Designing a minibinder against a DUF4376 domain-containing protein

A methionine sits amid leucine, isoleucine and phenylalanine side chains on a helical face of the target, a DUF4376 domain-containing protein from Bastillevirinae. The site also includes polar and charged residues, and the starting design is a 72-residue helical minibinder that meets it mainly through its third and fourth helices. All structures and binding effects described here are computed, not measured.

Target sequence: MIFDNLPLYERELITRGFDKMIPDYQNSLMNAISRKTGMLLWQIRAEDILKYHKDLKISMHNEFCEIAIAGGFTATNGHRYRTNADDQTNFLGKMIFLLMKPETAEVGWKAEDVGDYVIHTKEEWLQVALEGFAHKEAQLTKFNEKTKTIRAATTHDQVVAVSWSGDGPHK

Starting binder sequence: MEEEEKKAKELFEDEPELKKRIFEEGLKSVEEASELVEKFQELQKKNPFKAARYGYAFMVLVRRYLEKKGII

Predicted complex (target, then binder):
């Protein structure tokens, strides 16, 4: 979930927590919980509200993780490369090609900082591909650790405090 | 390089069979590489974390195979 696309009561939940929201936003959130869970309003307990807060936060961090993976990485050769799902498949396909055609000396591959194909030695390209999968692994590990921290929270303030970037509750 | 191998070993501490495959046994054939790519594609939809590990393992295996053959 992208923060700027959330309804105002969810933005306030992310930035302030349930207890610091105005009553109109608290009521809107209670209705959202009811719609999501099928619970009647009087059945909703404090732990259900905290769970909704956690689930929303985890959904936001999932989006941050996907954006970070798709946004690419800077390789140790200094160039930037894409790593979306199609790029990952293409990395693997090129590896099969290199196995089948071992006489191949160079690999042309697009570098995002150049905006065009760059010629790589086989060894250099293998390193770039390795770093691309390492980037994906690092982002997924970060998401897992942030999720553990969110799930361990016992208060809305603790959930608010979890930051993906370190720059605030919605970043 | 040693830094890359150290990082790869750490990524697979909870996958001992895959760790052994990568760092001890190596790639046996080009046909095996194709099978690993198919496994990667199957995992991508079910368990992205494990799929990322297999993609990384695939790259390490292929690099080692090419080094063993004197191609790189």
């Amino acid at each position: 979930m992208i923060f700027d696309n959330l309804p105002l009561y969810e933005r306030e939940l992310i930035t302030r927590g349930f207890d610091k929201m105005i009553p109109d936003y608290q009521n809107s959130l209670m209705n959202a919980i009811s719609r999501k869970t099928g619970m009647l309003l009087w059945q909703i307990r404090a732990e259900d509200i905290l769970k909704y807060h956690k689930d929303l936060k985890i959904s936001m961090h999932n989006e941050f993780c996907e954006i970070a993976i798709a946004g690419g990485f800077t390789a140790t050769n200094g160039h930037r490369y894409r790593t979306n799902a199609d790029d990952q498949t293409n990395f693997l396909g090129k590896m099969i090609f290199l196995l089948m055609k071992p006489e191949t000396a160079e690999v042309g591959w697009k570098a995002e900082d150049v905006g065009d194909y760059v010629i790589h030695t086989k060894e250099e390209w293998l390193q770039v591909a390795l770093e691309g999968f390492a980037h994906k692994e690092a982002q997924l590990t970060k998401f897992n650790e942030k999720t553990k921290t969110i799930r361990a929270a016992t208060t809305h303030d603790q959930v608010v405090a979890v930051s993906w970037s370190g720059d605030g509750p919605h970043k | 390089m040693e830094e890359e191998e150290k990082k790869a070993k750490e990524l697979f501490e909870d996958e001992p069979e895959l760790k052994k495959r990568i760092f001890e046994e190596g790639l046996k054939s080009v046909e095996e590489a194709s099978e690993l790519v198919e496994k990667f594609q199957e995992l991508q939809k079910k368990n992205p974390f494990k799929a990322a590990r297999y993609g990384y393992a695939f790259m390490v295996l292929v690099r080692r195979y090419l080094e063993k053959k004197g191609i790189i």

The methionine is target M95. In the starting model, binder F58, M59 and V62 gather around it from helix 4, while helix 3 rests against target L92, I96 and L99. Every mutation below is in the binder, and each mutant is made from, and compared with, the best design so far.

1. True or false: V62G changes predicted binding very little. Result: False; predicted binding improves greatly. In helix 4, binder V62 presses against target M95 and L99, whereas glycine only grazes them. New contacts form elsewhere, from binder F49 to target T141, binder R63 to target L126 and binder L66 to target L99. A reasonable inference is that the branched valine props the helix away from the target, and that removing it lets the neighbours settle in. V62G is carried forward.

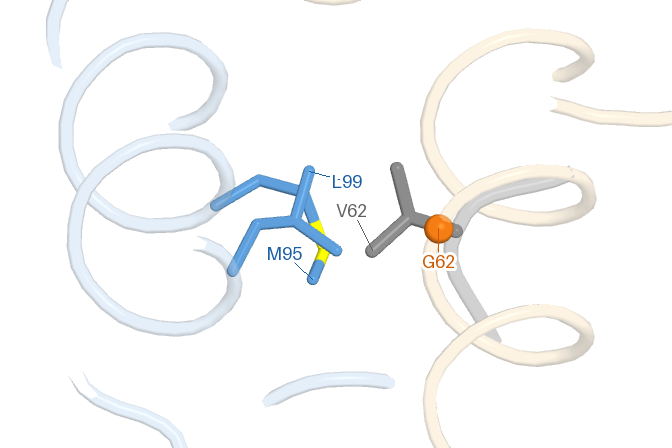
V62G beside target M95 and L99, with the old side chain in gray, the new residue in orange and the target's residues in blue. These views use one predicted model apiece and draw its polar contacts as dashes; a bond that most other predictions lack is treated as absent in the text.

2. Does F58W make this a weaker binder in the model? Result: Yes, a weaker predicted binder. Binder F58, in helix 4, lies against target L92 and M95, but tryptophan hardly reaches either. Binder L27 and V37 also lose contact with the target's hydrophobic patch, although binder A33 gains target I96. Both rings are hydrophobic, so the likely problem is shape: the larger indole may not seat where the phenyl ring does. F58 stays.

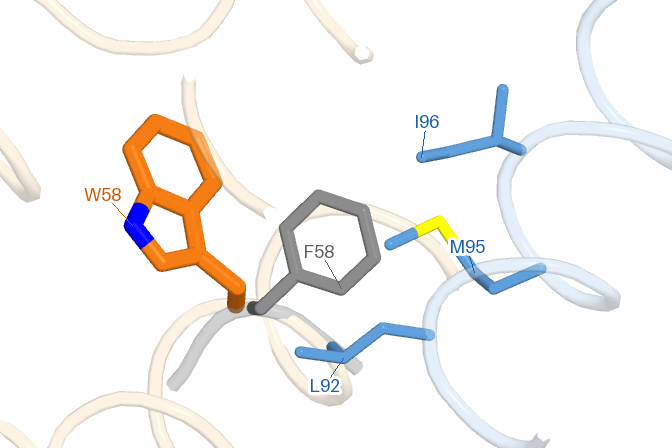
F58W with target L92, M95 and I96.

3. Is the I72L mutant a weaker or stronger partner for the target? Result: Apparently neither, by the prediction. The binder's last residue leans on target K122 as either isoleucine or leucine, and elsewhere binder A33 picks up target I96. The two isomers seem equally able to cover the hydrocarbon part of a lysine side chain. The mutation is not kept.

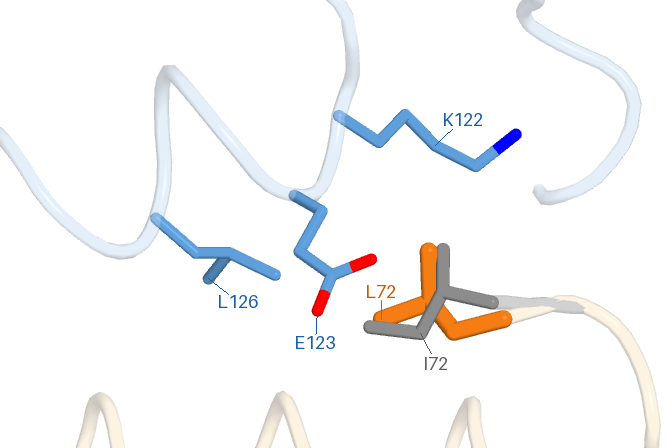
I72L with target K122, E123 and L126.

4. Does the L11V mutant bind less or more avidly than the best design so far? Result: More avidly, as computed. Binder L11, in helix 1, only brushes target E137, and valine has no lasting contact with the target. The differences lie elsewhere: binder L27 gains target I96 and M100 and binder A33 gains I96, while binder V37 leaves target L92 and I96 and binder F49 leaves target T141. The benefit is probably indirect, perhaps from a shift in how the binder's helices sit together. L11V is carried forward alongside V62G.

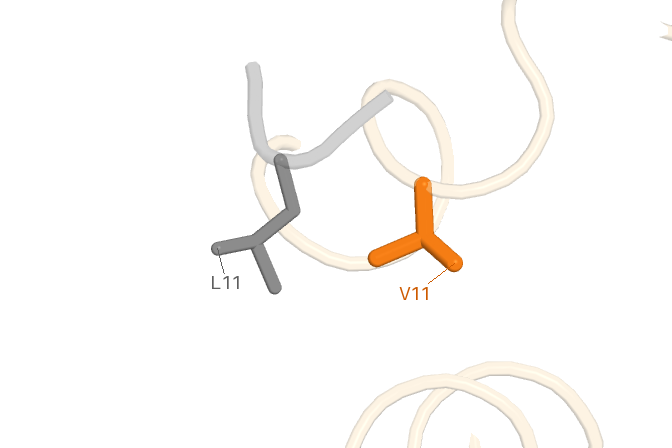
L11V, with the old binder laid onto the new pose and no target residue near enough to draw.

5. Is K68E likely to harm binding? Result: Yes, it is predicted to be harmful. Neither lysine nor glutamate at this helix 4 position makes a consistent contact with the target, yet binder L27 loses target M100 and binder P48 loses target L140. Reversing the charge might disturb the end of the helix or longer-range electrostatics, but the contacts offer no direct explanation. K68 stays.

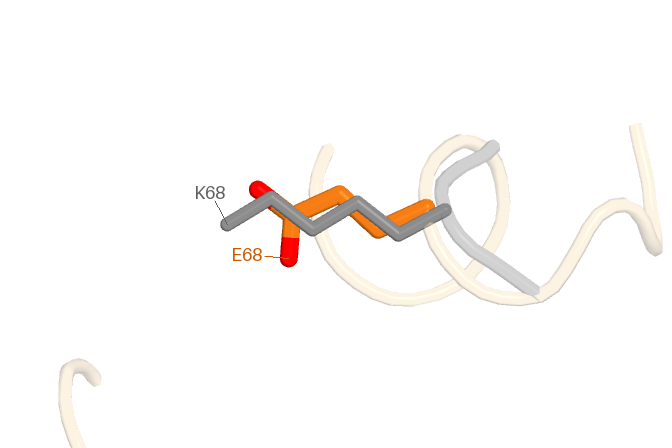
K68E, with no target residue close enough to be shown.

6. True or false: R21N changes predicted binding very little. Result: True. Binder position 21, in helix 2, stays clear of the target with either residue. Elsewhere, binder F40 and Q41 gain target T89, and binder Q44 trades its hydrogen bond to target K136 for one to the backbone of target A85. Binder A33 and P48 let go of target I96 and L140, respectively. This rearrangement around helix 3 appears to be an even exchange, and the mutation is not kept.

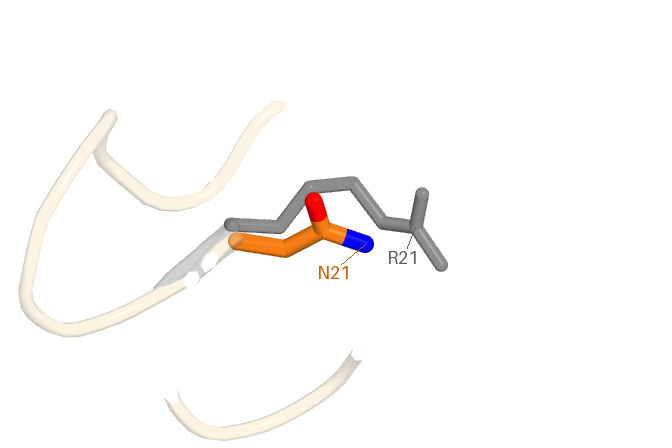
R21N, with no target residue within drawing range.

7. Would G55P be expected to make this a weaker binder? Result: Yes, a far weaker one in the prediction. Binder G55, in helix 4, lies just within reach of target L92 and F133. With proline, the binder cannot be placed reliably on the target, so there are no new contacts to compare. Proline adds bulk in what looks like a tight spot, and it lacks the backbone NH that a helix uses for hydrogen bonding, so it probably distorts the main binding helix. G55 stays.

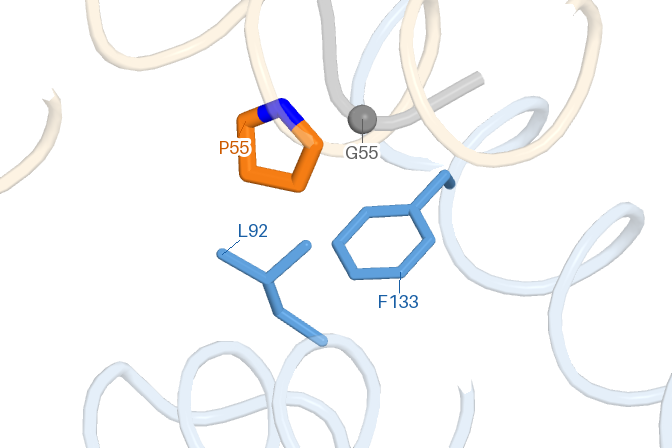
G55P with target L92 and F133.

8. Is the I71M mutant a weaker or stronger partner for the target? Result: Neither, the model suggests. In the binder's terminal loop, both isoleucine and methionine rest on target P102. The mutant adds a backbone hydrogen bond between position 71 and target K122, and binder L66 reaches P102 as well. These additions may count for little because a chain end tends to be mobile and exposed to water. The mutation is not kept.

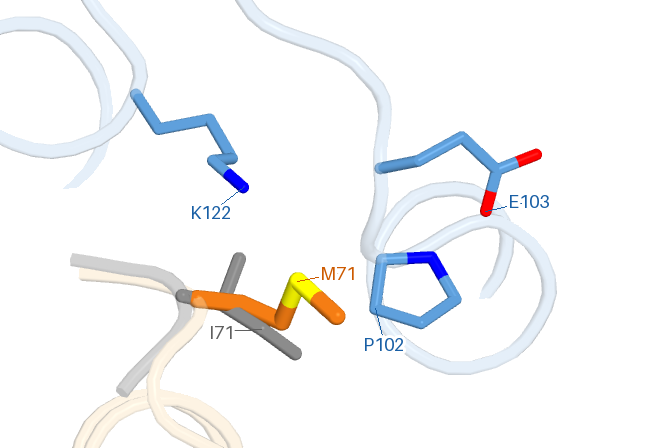
I71M with target P102, E103 and K122.

9. Does the G62M mutant bind less or more avidly than the best design so far? Result: Far less avidly, as modelled. Methionine fills in against target M95 and L99, which binder G62 scarcely meets. Binder F49 regains target T141, but binder L27, P48 and F58 lose target M100, L140 and I96, respectively. Even a flexible hydrophobic side chain seems to act as a wedge here, making local contact at the expense of the wider fit. G62 stays.

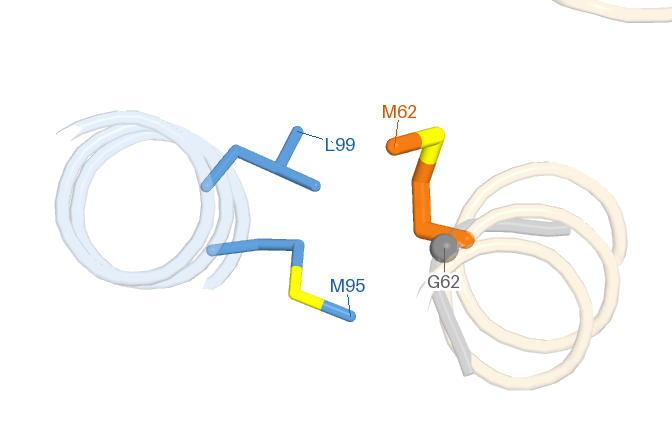
G62M with target M95 and L99.

10. Is M59Y likely to harm binding? Result: Yes, harm is predicted. Binder M59 reaches from helix 4 into a hydrophobic pocket formed by target F91, L92, M95, W125, A129, L130 and F133. Tyrosine hydrogen-bonds to the backbone of target F91 and M95 and gains target L126, but it loses L92 and W125. Binder Y56 also loses target F133, and binder L27 loses target M100. A pliable, nonpolar methionine probably suits the pocket better than a rigid ring with a hydroxyl, even when that ring brings hydrogen bonds. M59 stays.

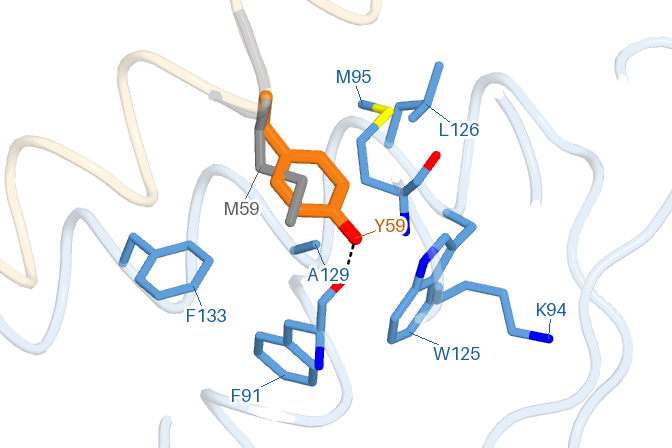
M59Y among target F91, K94, M95, W125, L126, A129 and F133.

11. True or false: R53Y changes predicted binding very little. Result: False; predicted binding deteriorates. Arginine and tyrosine at this helix 4 position both lie against target E137, and no other contacts change, so packing alone does not explain the result. The likeliest cause is the loss of a positive charge beside the negative glutamate. R53 stays.

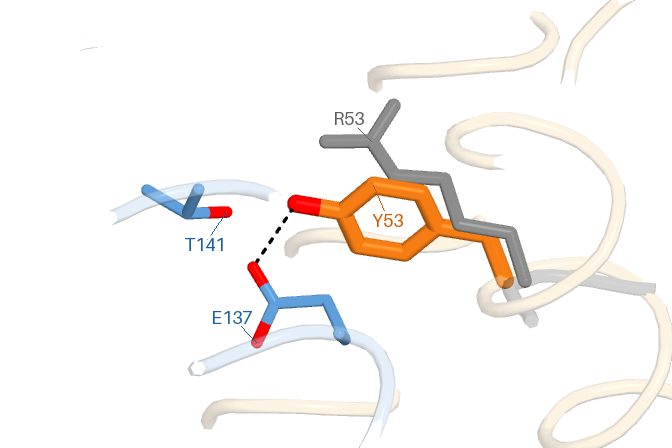
R53Y with target E137 and T141.

12. Does G62V make this a weaker binder in the model? Result: Yes, a much weaker predicted binder. Valine again bears on target M95 and L99, where glycine makes only glancing contact. Binder L27 loses target I96 and M100, and binder A33 loses I96. In helix 1, binder V11 meets target E137, while binder E4 meets target L130 and comes close to the like charge of target E131. This reversal supports the idea that bulk at position 62 shifts the whole binder, with or without L11V. G62 stays.

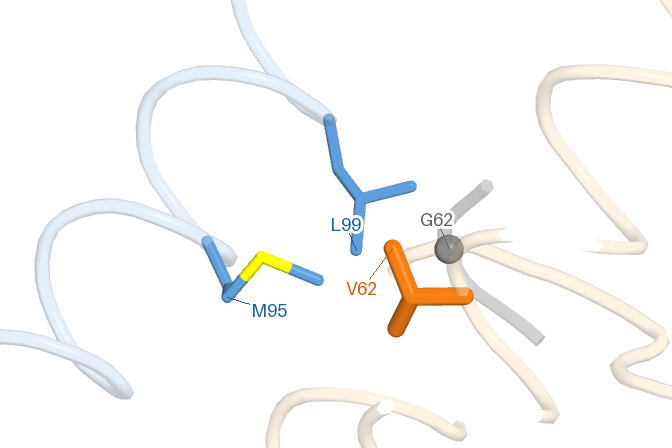
G62V with target M95 and L99.

13. Is the R63N mutant a weaker or stronger partner for the target? Result: Apparently neither, as computed. Binder R63, in helix 4, lies along target L126, while the shorter asparagine only skims L126 and target M95. The other contacts rearrange just as they do with R21N. Either the long arginine contributes little or the rearrangement makes up for it. The mutation is not kept.

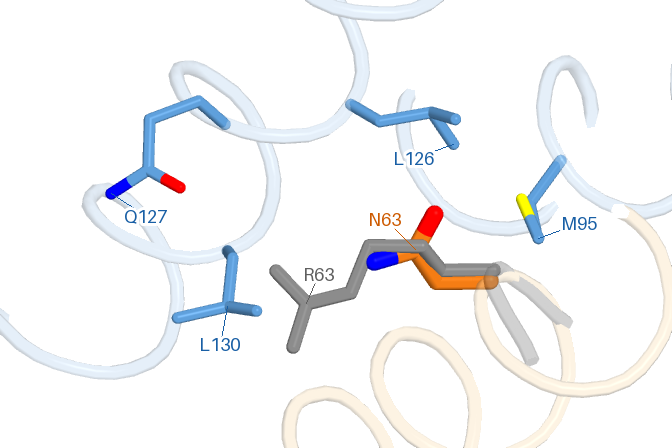
R63N with target M95, L126, Q127 and L130.

14. Does the F49S mutant bind less or more avidly than the best design so far? Result: About equally avidly, in the prediction. Binder F49, in helix 4, covers target E137 and L140, and serine keeps only L140. The rearrangement seen with R21N appears again. A large aromatic ring seems dispensable at this partly charged end of the site. The mutation is not kept.

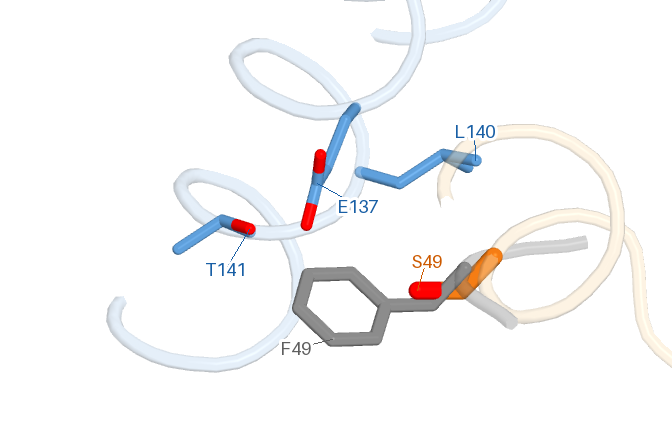
F49S with target E137, L140 and T141.

15. Is G55S likely to harm binding? Result: Yes, it is expected to be harmful. Binder G55 makes only light contact with target L92 and F133, whereas serine presses on F133. Binder L66 and I72 gain target L126, but binder L27 loses target I96 and M100, and binder F40 loses target Q88. Together with the proline result, this suggests that there is little room here, and serine also brings a polar hydroxyl to a nonpolar surface. G55 stays.

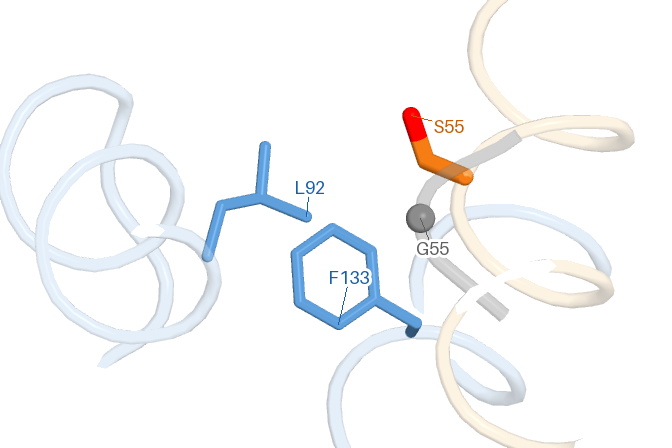
G55S with target L92 and F133.

16. True or false: V30S changes predicted binding very little. Result: False; predicted binding improves. Binder V30, at the start of helix 3, sits against target M100, which serine barely reaches. Binder F40 and Q41 gain target T89, and binder Q44 switches from target K136 to the backbone of target A85, while binder A33 and P48 lose target I96 and L140. The same pattern occurs in neutral mutants, so it cannot by itself explain the gain. Serine may ease crowding or suit the first turn of a helix better than valine. V30S is carried forward.

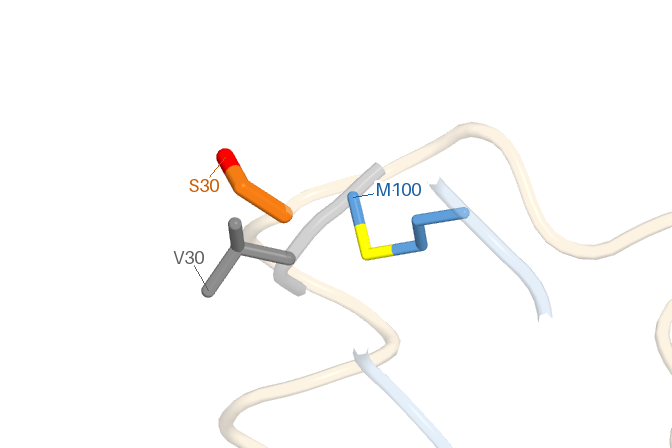
V30S with target M100.

17. Would S29F be expected to make this a weaker binder? Result: Yes, far weaker, as modelled. Binder S29, in the loop before helix 3, grazes target M100, and phenylalanine finds no stable contact with the target. The contact changes that accompany V30S are all reversed, though this hardly accounts for so large a loss. Serine just ahead of a helix often caps it with a hydrogen bond, so the mutation may unsettle the binder's own structure. S29 stays.

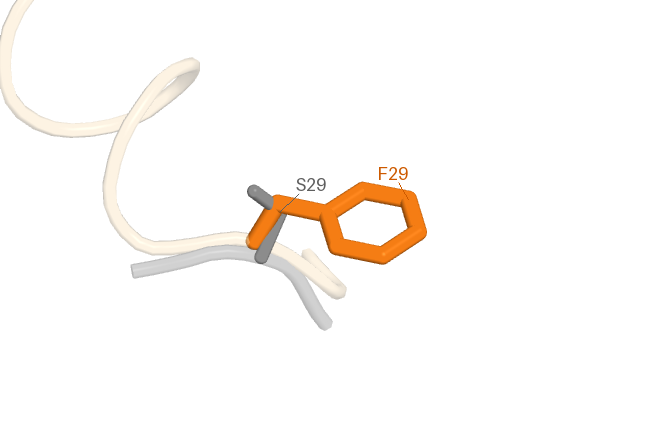
S29F, with no target residue near enough to appear.

The best design overall is L11V/V30S/V62G. It is predicted to bind far better than the starting design, and its interface is modelled with confidence.

Final binder sequence: MEEEEKKAKEVFEDEPELKKRIFEEGLKSSEEASELVEKFQELQKKNPFKAARYGYAFMVLGRRYLEKKGII

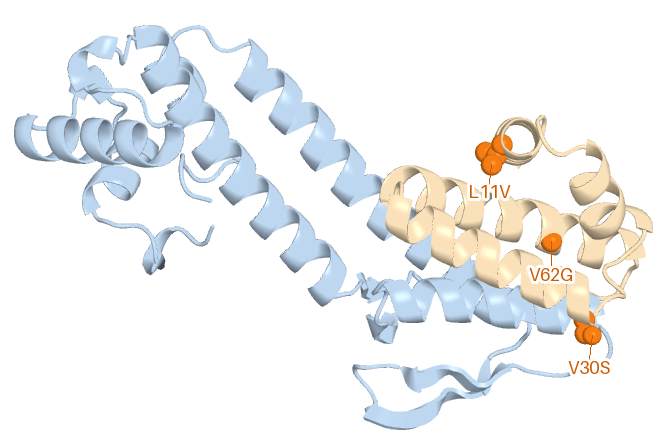
The whole final complex, with the target in pale blue, the binder in pale orange and the mutations L11V/V30S/V62G as orange spheres.

The predictions favor a binder whose helix 4 lies close against the target's hydrophobic face. Binder M59 supplies a flexible, nonpolar side chain for the pocket around target M95, W125 and F133. Binder F58 covers target L92, M95, I96 and L99, and binder Y56, which is not varied, covers target L130, F133 and A134. Among these large residues, glycine is favored at binder positions 55 and 62, apparently because it lets the helix approach. Arginine is favored at binder position 53, where it forms a salt bridge with target E137 in the final model.

Around this core, binder L27 meets target I96 and M100, and binder F40, Q41 and Q44 engage the region of target A85 and T89. The predictions prefer serine at binder positions 29 and 30 and valine over leucine at 11, and they tolerate the mutations tried at 21, 49, 63, 71 and 72. They argue against added bulk at 55 or 62, proline at 55, larger aromatic side chains at 58 or 59, phenylalanine at 29, tyrosine at 53 and charge reversal at 68. On this target, the modelled fit of the whole helix seems to matter more than extra contact at any one residue.